The starting design is a nanobody that lies against a mostly helical surface of flagellin from Alphaproteobacteria, the protein that builds the bacterial flagellar filament. None of the binders here has been made or tested, so every structure and every effect on binding is a prediction.

The target sequence, which may be one domain of the protein, is: MLLHRDPSEAYRRVDFDARVRGADSRQLVDLCLEQLAGSLGRAIYADSHRDNGAKSAALTRSVAALTALELGVDRSNPTGPALLQLYQSARASILDSVLRFDAPRLEQIRQDFIEIRQALLSGSSN

The starting nanobody is: QVQLVESGGGLVQVGGSLRLSCVVSGSISNLAIMGWYRQAPGKRREMVADIFRSGNAFYAGSVKGRFTISRDNAKKTSYLQMNNVKPEDTGVYYCRLWLTDDYWGQGTQVTVSS

Here is the predicted structure of the unmutated complex.
Amino acid sequence: MLLHRDPSEAYRRVDFDARVRGADSRQLVDLCLEQLAGSLGRAIYADSHRDNGAKSAALTRSVAALTALELGVDRSNPTGPALLQLYQSARASILDSVLRFDAPRLEQIRQDFIEIRQALLSGSSN
Amino acid sequence: QVQLVESGGGLVQVGGSLRLSCVVSGSISNLAIMGWYRQAPGKRREMVADIFRSGNAFYAGSVKGRFTISRDNAKKTSYLQMNNVKPEDTGVYYCRLWLTDDYWGQGTQVTVSS
Repeated sequence: MLLHRDPSEAYRRVDFDARVRGADSRQLVDLCLEQLAGSLGRAIYADSHRDNGAKSAALTRSVAALTALELGVDRSNPTGPALLQLYQSARASILDSVLRFDAPRLEQIRQDFIEIRQALLSGSSN
Repeated sequence: QVQLVESGGGLVQVGGSLRLSCVVSGSISNLAIMGWYRQAPGKRREMVADIFRSGNAFYAGSVKGRFTISRDNAKKTSYLQMNNVKPEDTGVYYCRLWLTDDYWGQGTQVTVSS
């Protein structure tokens, strides 16, 4: 999705901004990263205990966290397109695990996003 | 201070192979994402590949299956193996280290000749 947009895109962008405007954007990103890592951990745990209901719910929450991260990407920033690509690639990997669960792969993704979150906390805007 | 130094660029024949290296030096404790980006004359700089410290890697569609990114965390080095190169792969290739801070190398020229 490009920032250069038709009137219907402008309206959807304004509606999105209104829903997130009440939260510090850094705080919101941090919450989404925490939810993503936690939900992936719960999915892995649920799979090892053969709890398909908990596994499915956790994977759904993981995808929801990624959707929120994608919507929050600042596309006017030169780094935005790269972040969007990383989030979309992670989403594809998680969705593949819905079809054929791959605990080692999900753990790798979980660790990568813990590392992203740690980097955000270390380099927060000064 | 952090420095990124690319090497391995040059002239390569269509269908050939080339390996780029990027060494990170200086005081930096977090090497979250290492990447390779390229810029052809008259075009915007584009992502080629990014790789996490874990080894998890991502590629532009135009290079998937032909290029491989890897990293050696002990040596603070990333590698871009370019196989089956095409004329459209010609450009200046930049090493990138990013997430917290954004660092770029000076670039290395890759020229694919027919």

Residues are numbered sequentially along each chain, not by an antibody numbering scheme. From the binder's CDR2 loop, F52 packs on the target's L86, D112 and I116, and F58 on L86 and S89. Binder R53 forms a salt bridge with target E115, while binder S54 and N56 hydrogen bond to target D112, with N56 also reaching R105 and Q108. From CDR3, W98 covers the target's T79, A82, L83 and L86, L99 rests on I116 and A119, and R96 hydrogen bonds to T79. All mutations are in the binder, and each variant is built on and compared with the current lead, the best design up to that point.

The first variant carries A to P at position 32, R to K at 53 and D to G at 102, and its predicted binding is diminished. In the lead, A32 only grazes target E115, R53 pairs with that glutamate, and D102 brushes target T79. The variant cannot be placed reliably on the target. Lysine keeps the positive charge, but proline restricts a backbone and glycine loosens it, so altered loop shapes are one possible cause.

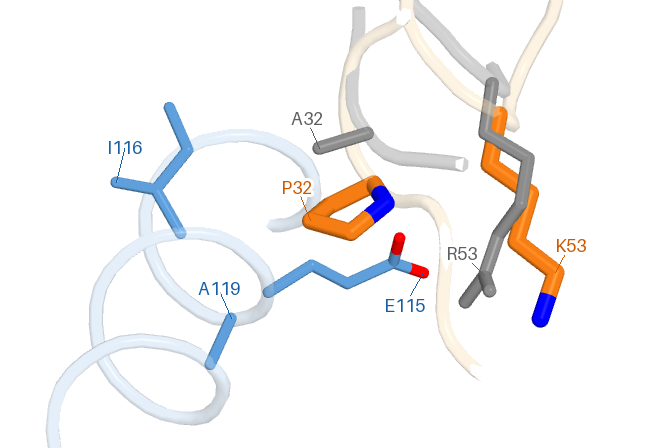
A to P at 32 and R to K at 53 near target E115, I116 and A119, with old side chains gray, new ones orange and target residues blue. Dashes in these pictures mark polar contacts in a single prediction; the discussion ignores those that don't recur across predictions.

Combining I to T at position 28, A to V at 32 and F to R at 58 produces tighter predicted binding than the current lead. Position 28 stays off the target, and V32 lightly touches target A119. R58 keeps the packing on target L86 and trades the contact with S89 for a hydrogen bond to the backbone of Q85. Arginine plausibly suits this spot because its aliphatic stem can lie on a leucine while its tip donates hydrogen bonds, though no single mutation can be credited. Binder R96 and W98 lose their contacts with target T79. This variant becomes the lead, and all three mutations carry forward.

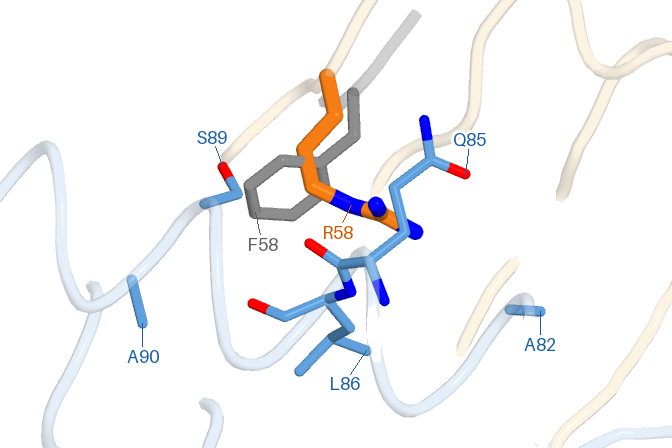
F to R at 58, with target A82, Q85, L86, S89 and A90.

For the variant with S to L at position 29, the interface is predicted to bind far worse. S29, in CDR1, has no steady contact with the target, yet with leucine there the complex has no dependable model. The contacts do not explain this loss.

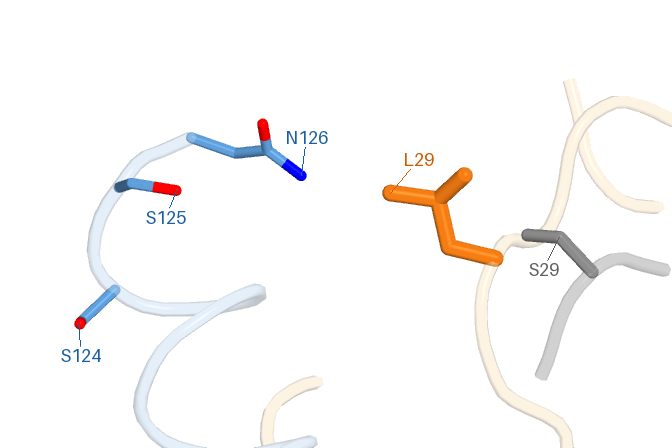
S to L at 29, with target S124, S125 and N126.

The next variant has N to L at position 56, W to F at 98 and L to I at 99, and predicted binding falls sharply. In the lead, N56 hydrogen bonds to target D112, W98 packs on A82 and L83, and L99 on I116 and L120. No clear binding arrangement emerges for the variant. Leucine cannot hydrogen bond to the aspartate, phenylalanine covers less surface than tryptophan, and isoleucine branches closer to the backbone than leucine. Any of these could contribute.

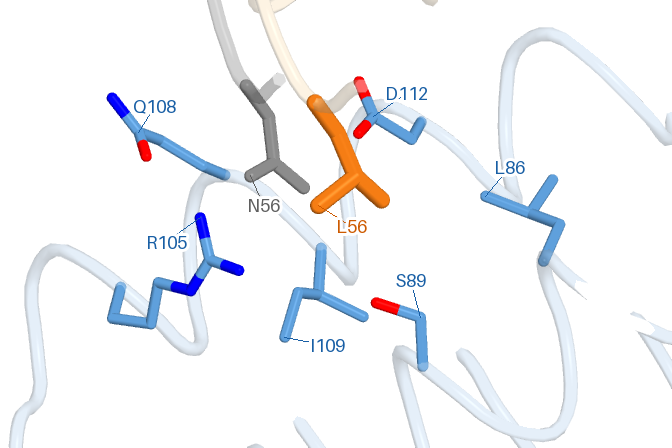
N to L at 56, with target L86, S89, R105, Q108, I109 and D112.

Changing R to S at position 53, R to M at 58 and L to V at 99 produces about the same predicted binding as the lead. S53 replaces the salt bridge to target E115 with a hydrogen bond. M58 gives up the bond to target Q85 but packs on L86 and S89, and V99 keeps the contacts with I116 and L120. Binder V32 gains packing on target I116, and binder T100 on A119 and L120. These gains may offset the losses, so each mutation need not be harmless alone. The lead stays as it is.

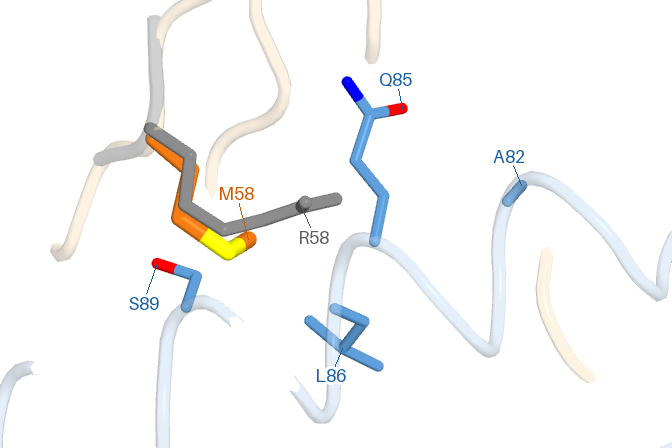
R to M at 58, with target A82, Q85, L86 and S89.

With R to H at position 53, R to I at 58 and T to M at 100, the interface is expected to bind much worse. The mutations remove the arginines that engage target E115 and Q85, and enlarge a residue that just skims target A119 and G123. The variant's placement is uncertain. Since the preceding variant does without both arginines, the particular replacements may matter more than the lost charges.

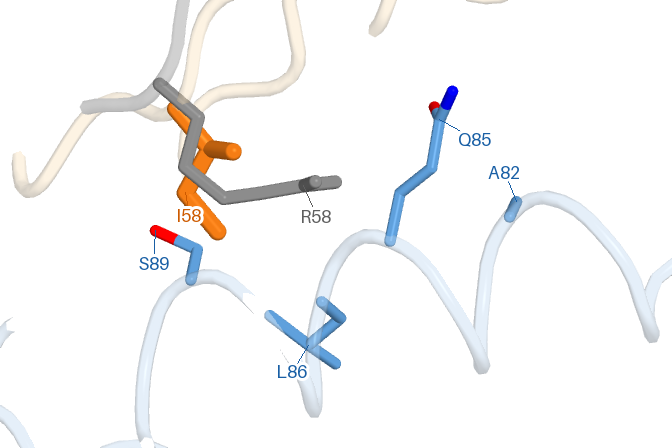
R to I at 58, with target A82, Q85, L86 and S89.

Mutating F to Y at position 52 greatly diminishes predicted binding. F52 sits against target L86, D112 and I116, and the tyrosine version finds no convincing fit. The only addition is a hydroxyl, which suggests that the site has little room or little tolerance for a polar group at the ring's tip.

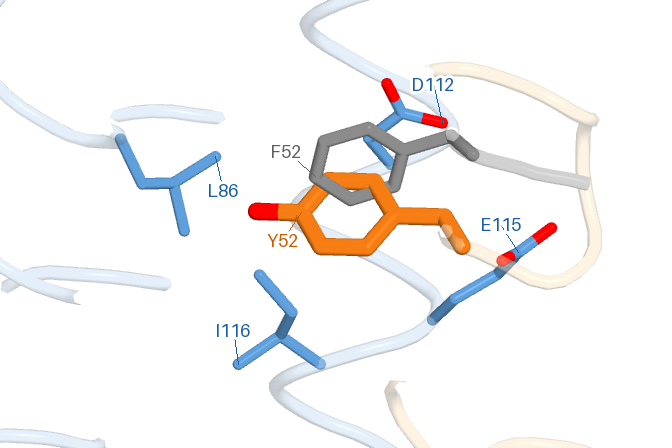
F to Y at 52, with target L86, D112, E115 and I116.

D to Q at position 102 produces much looser predicted binding than the lead. D102 makes only glancing contact with target T79, and the glutamine variant has no well-defined position on the target. So faint a contact does not account for the drop, although the aspartate might help to shape CDR3.

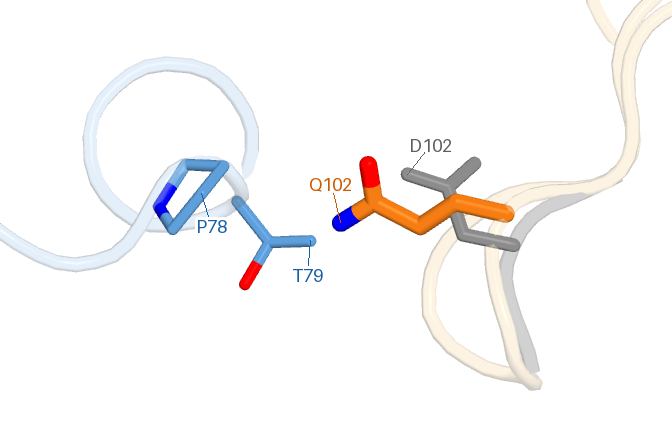
D to Q at 102, laid onto the earlier design's pose, with target P78 and T79.

For the variant with S to T at position 54, the modelled interface binds far worse. S54 hydrogen bonds to target D112. Threonine keeps the hydroxyl, yet no trustworthy complex results. Its extra methyl group may crowd a tight spot or disturb the CDR2 turn.

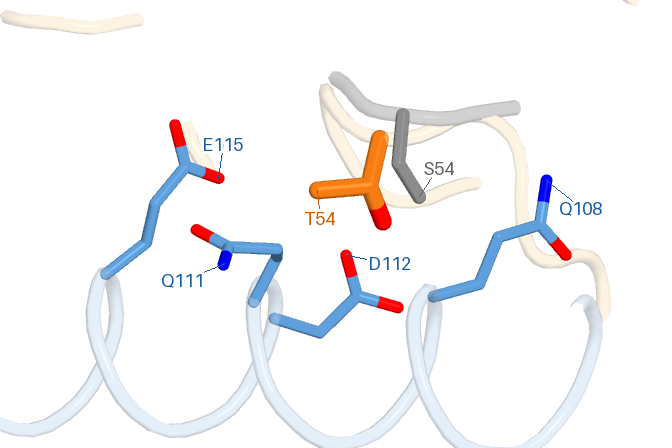
S to T at 54, laid onto the earlier design's pose, with target Q108, Q111, D112 and E115.

Another variant brings together N to Y at position 56, R to M at 58 and D to T at 101, and predicted binding is greatly reduced. In the lead, N56 bonds to target D112, R58 to the Q85 backbone, and D101 has no steady partner. The variant does not settle in one place. M58 has already appeared in a variant that holds its ground, so suspicion leans toward the bulky tyrosine or the change at 101.

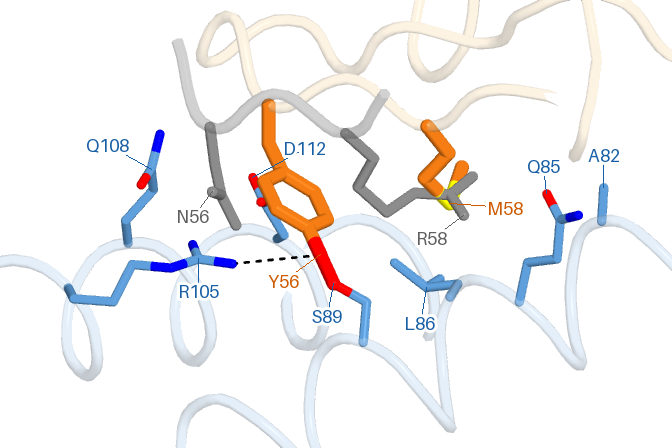
N to Y at 56 and R to M at 58, with target A82, Q85, L86, S89, R105, Q108 and D112.

W to Y at position 98 produces looser predicted binding than the lead. Tryptophan packs on target A82 and L83, whereas tyrosine retains only A82. The smaller, more polar ring apparently covers too little of this hydrophobic patch.

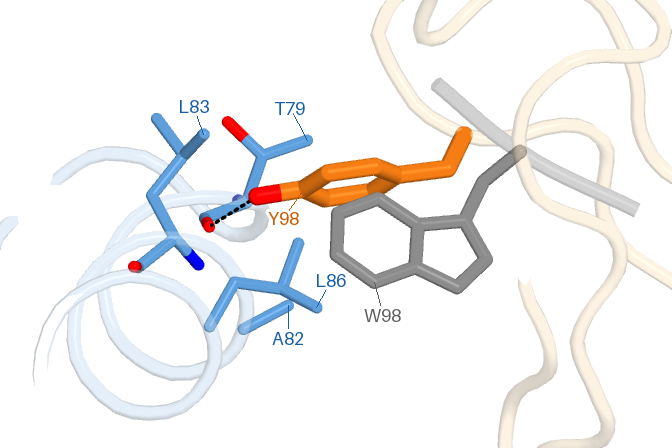
W to Y at 98, with target T79, A82, L83 and L86.

With F to H at position 52, the interface is predicted to bind much worse. The phenylalanine's packing on target L86, D112 and I116 gives way to a complex that cannot be modelled with confidence. Histidine is smaller than phenylalanine and tyrosine is larger, but both are more polar, so this site seems to prefer a wholly nonpolar ring.

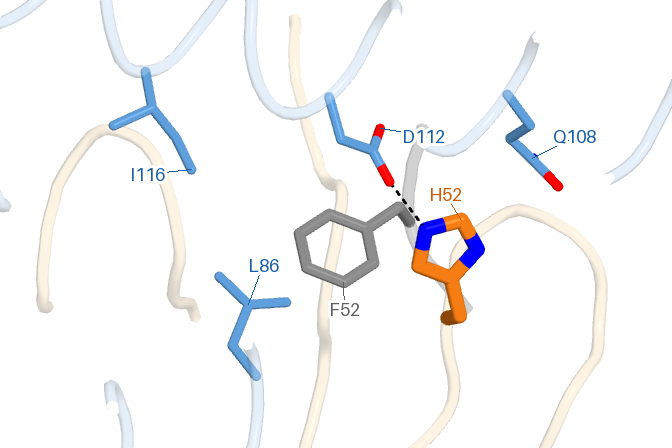
F to H at 52, with target L86, Q108, D112 and I116.

The following variant carries S to G at position 29, N to Y at 30 and N to D at 56, and its expected binding drops steeply. Neither CDR1 residue has a steady target contact in the lead, and the variant's location is unresolved. D56 would put a negative charge beside target D112, where asparagine makes a hydrogen bond. Repulsion is a reasonable guess, but position 29 has already proved sensitive by itself.

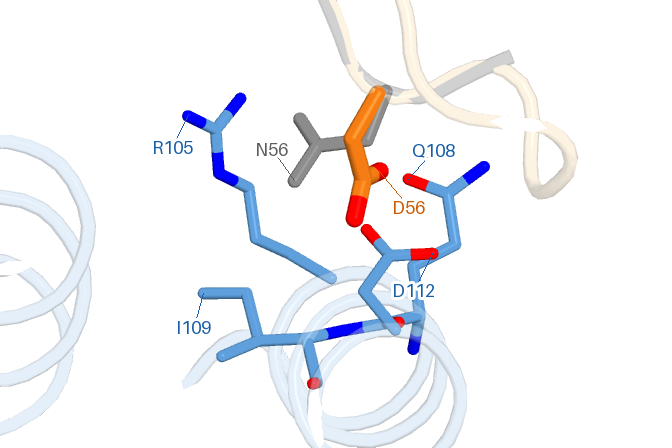
N to D at 56, laid onto the earlier design's pose, with target R105, Q108, I109 and D112.

N to H at position 56 produces tighter predicted binding than the lead. Histidine keeps the hydrogen bond and packing with target D112 and adds packing on Q108. Its compact ring probably works because it offers a broader surface while remaining a hydrogen bond donor. Elsewhere, binder W98 regains target T79, and binder R53 loses its salt bridge with E115. This variant becomes the lead, carrying H56 forward.

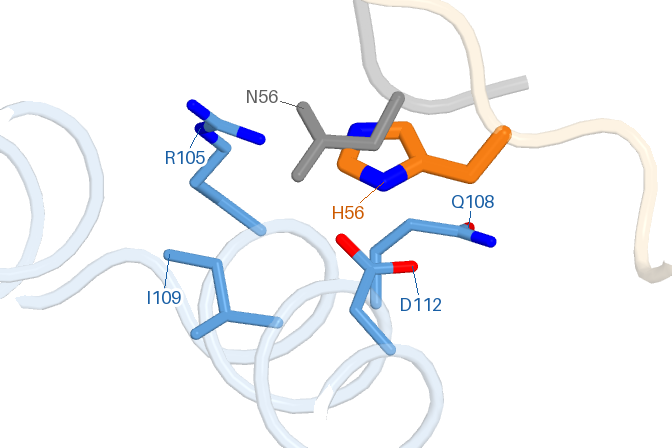
N to H at 56, with target R105, Q108, I109 and D112.

For the variant with S to T at position 29, N to D at 30 and S to F at 54, predicted binding is far worse. Positions 29 and 30 still lack steady partners in the lead, while S54 now hydrogen bonds to target E115 through both backbone and side chain. No credible docking remains after the mutations. Phenylalanine removes the hydroxyl and adds bulk, which fits the earlier sign that position 54 needs to be small, though the CDR1 changes may share the blame.

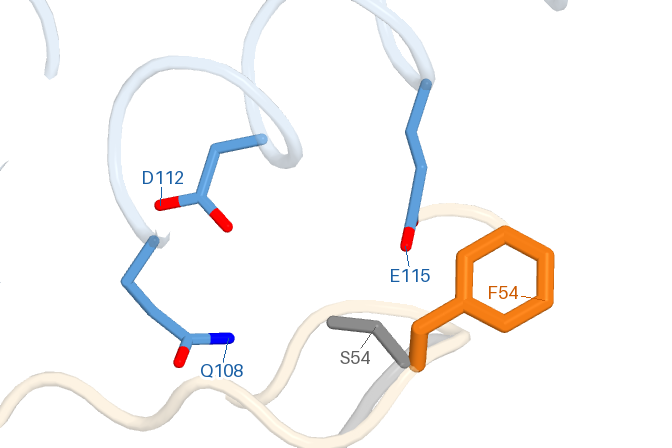
S to F at 54, laid onto the earlier design's pose, with target Q108, D112 and E115.

Mutating R to Y at position 53 enhances predicted binding. In the current lead, R53 holds target E115 through a backbone hydrogen bond, and tyrosine preserves it, so there is no salt bridge left to lose. The new contacts appear elsewhere: binder L31 packs on target Q118 and A119, and binder L99 on A119. The ring may help the neighboring loops settle against that helix. This variant takes over as the lead, with Y53 retained.

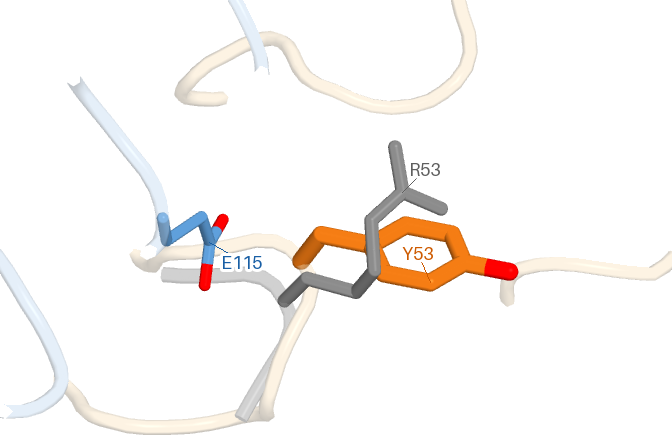
R to Y at 53, with target E115.

H to N at position 56, which restores the original residue, produces much looser predicted binding than the lead. Like histidine, asparagine packs on target Q108 and D112 and hydrogen bonds to D112, and it even adds a bond to Q108. However, binder R58 loses its hydrogen bond to target Q85. The local contacts do not explain so large a drop, but the result agrees with the earlier preference for histidine.

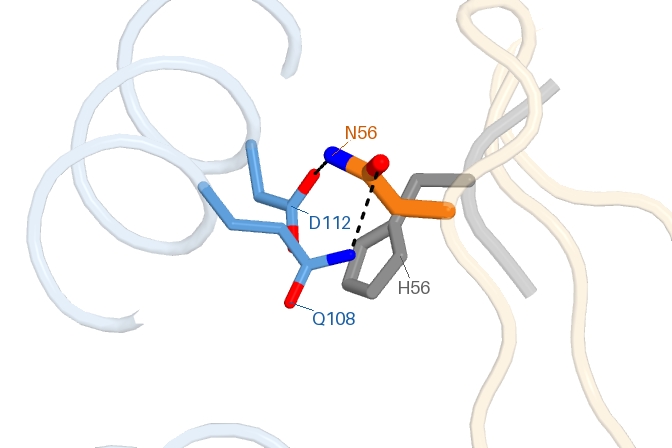
H to N at 56, with target Q108 and D112.

For the variant with D to N at position 101, the interface is predicted to bind about the same. Both residues merely brush target T79, so the charge here appears to matter little. The lead keeps D101.

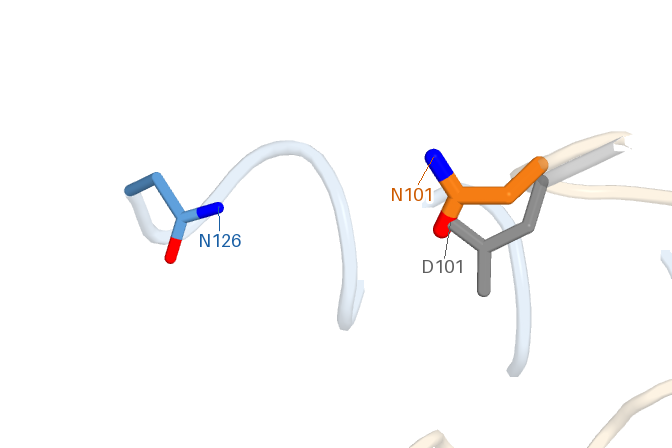
D to N at 101, with target N126.

Mutating L to V at position 99 greatly diminishes predicted binding. Leucine packs on target I116 and A119, while the shorter valine makes only slight contact with L83 and I116. Binder L31 also loses its packing on target Q118 and A119. Valine was tolerated earlier in a different lead and alongside other mutations, so the need for leucine's reach seems to depend on its surroundings. L99 stays.

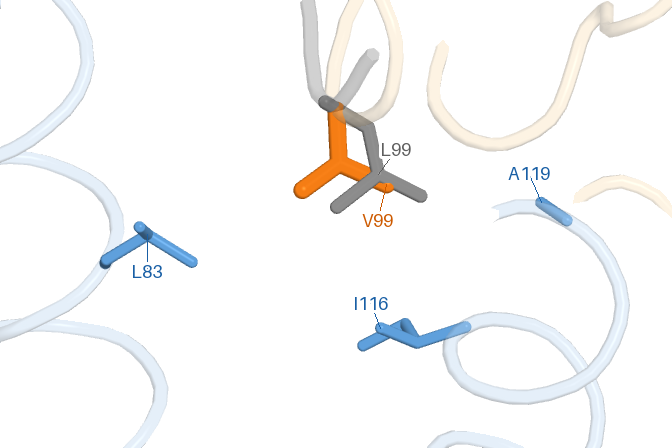
L to V at 99, with target L83, I116 and A119.

The best design overall is the lead that gained Y53. It differs from the start by I to T at 28, A to V at 32, R to Y at 53, N to H at 56 and F to R at 58. Its interface is modelled with confidence, and it is predicted to bind far better than the starting design.

The final sequence is: QVQLVESGGGLVQVGGSLRLSCVVSGSTSNLVIMGWYRQAPGKRREMVADIFYSGHARYAGSVKGRFTISRDNAKKTSYLQMNNVKPEDTGVYYCRLWLTDDYWGQGTQVTVSS

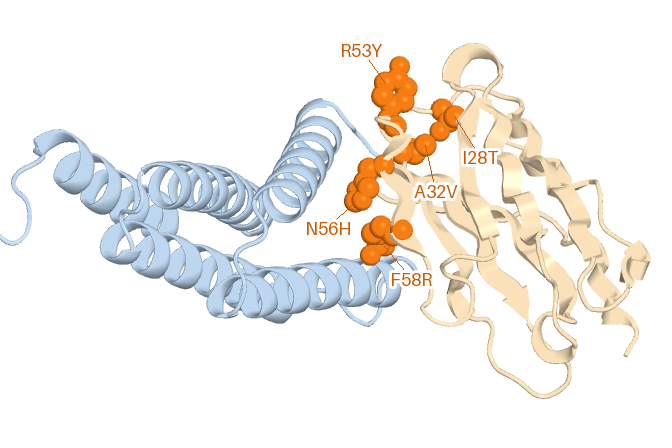
The whole final complex, with the target pale blue, the binder pale orange and the side chains that differ from the start as orange spheres.

On this target, the predictions favor a binder that covers the hydrophobic faces of the helices and offers hydrogen bond donors to the polar residues beside them. The packing comes from a nonpolar ring at binder position 52 against target D112, E115 and I116, a broad tryptophan at 98 over T79, A82, L83 and L86, and a leucine at 99 reaching I116 and A119. Binder L31 and T100 extend that cover across target Q118, A119 and L120.

For the polar residues, the predictions favor a small serine at binder position 54 bonding to target E115 and a histidine at 56 against Q108 and D112. Tyrosine is preferred to arginine at 53, where the backbone supplies the bond to E115 and a salt bridge appears dispensable. Arginine at 58 serves target Q85 and L86, although its benefit is never isolated, and binder R96 and D102 meet the edge at target P78 and T79.

The predictions argue against polar rings at binder position 52, added bulk at 54, a smaller ring at 98 and, in the final setting, a shorter side chain at 99. They also advise caution at 29 and 102, where a single mutation is predicted to be very costly even though the original residue has little or no contact with the target.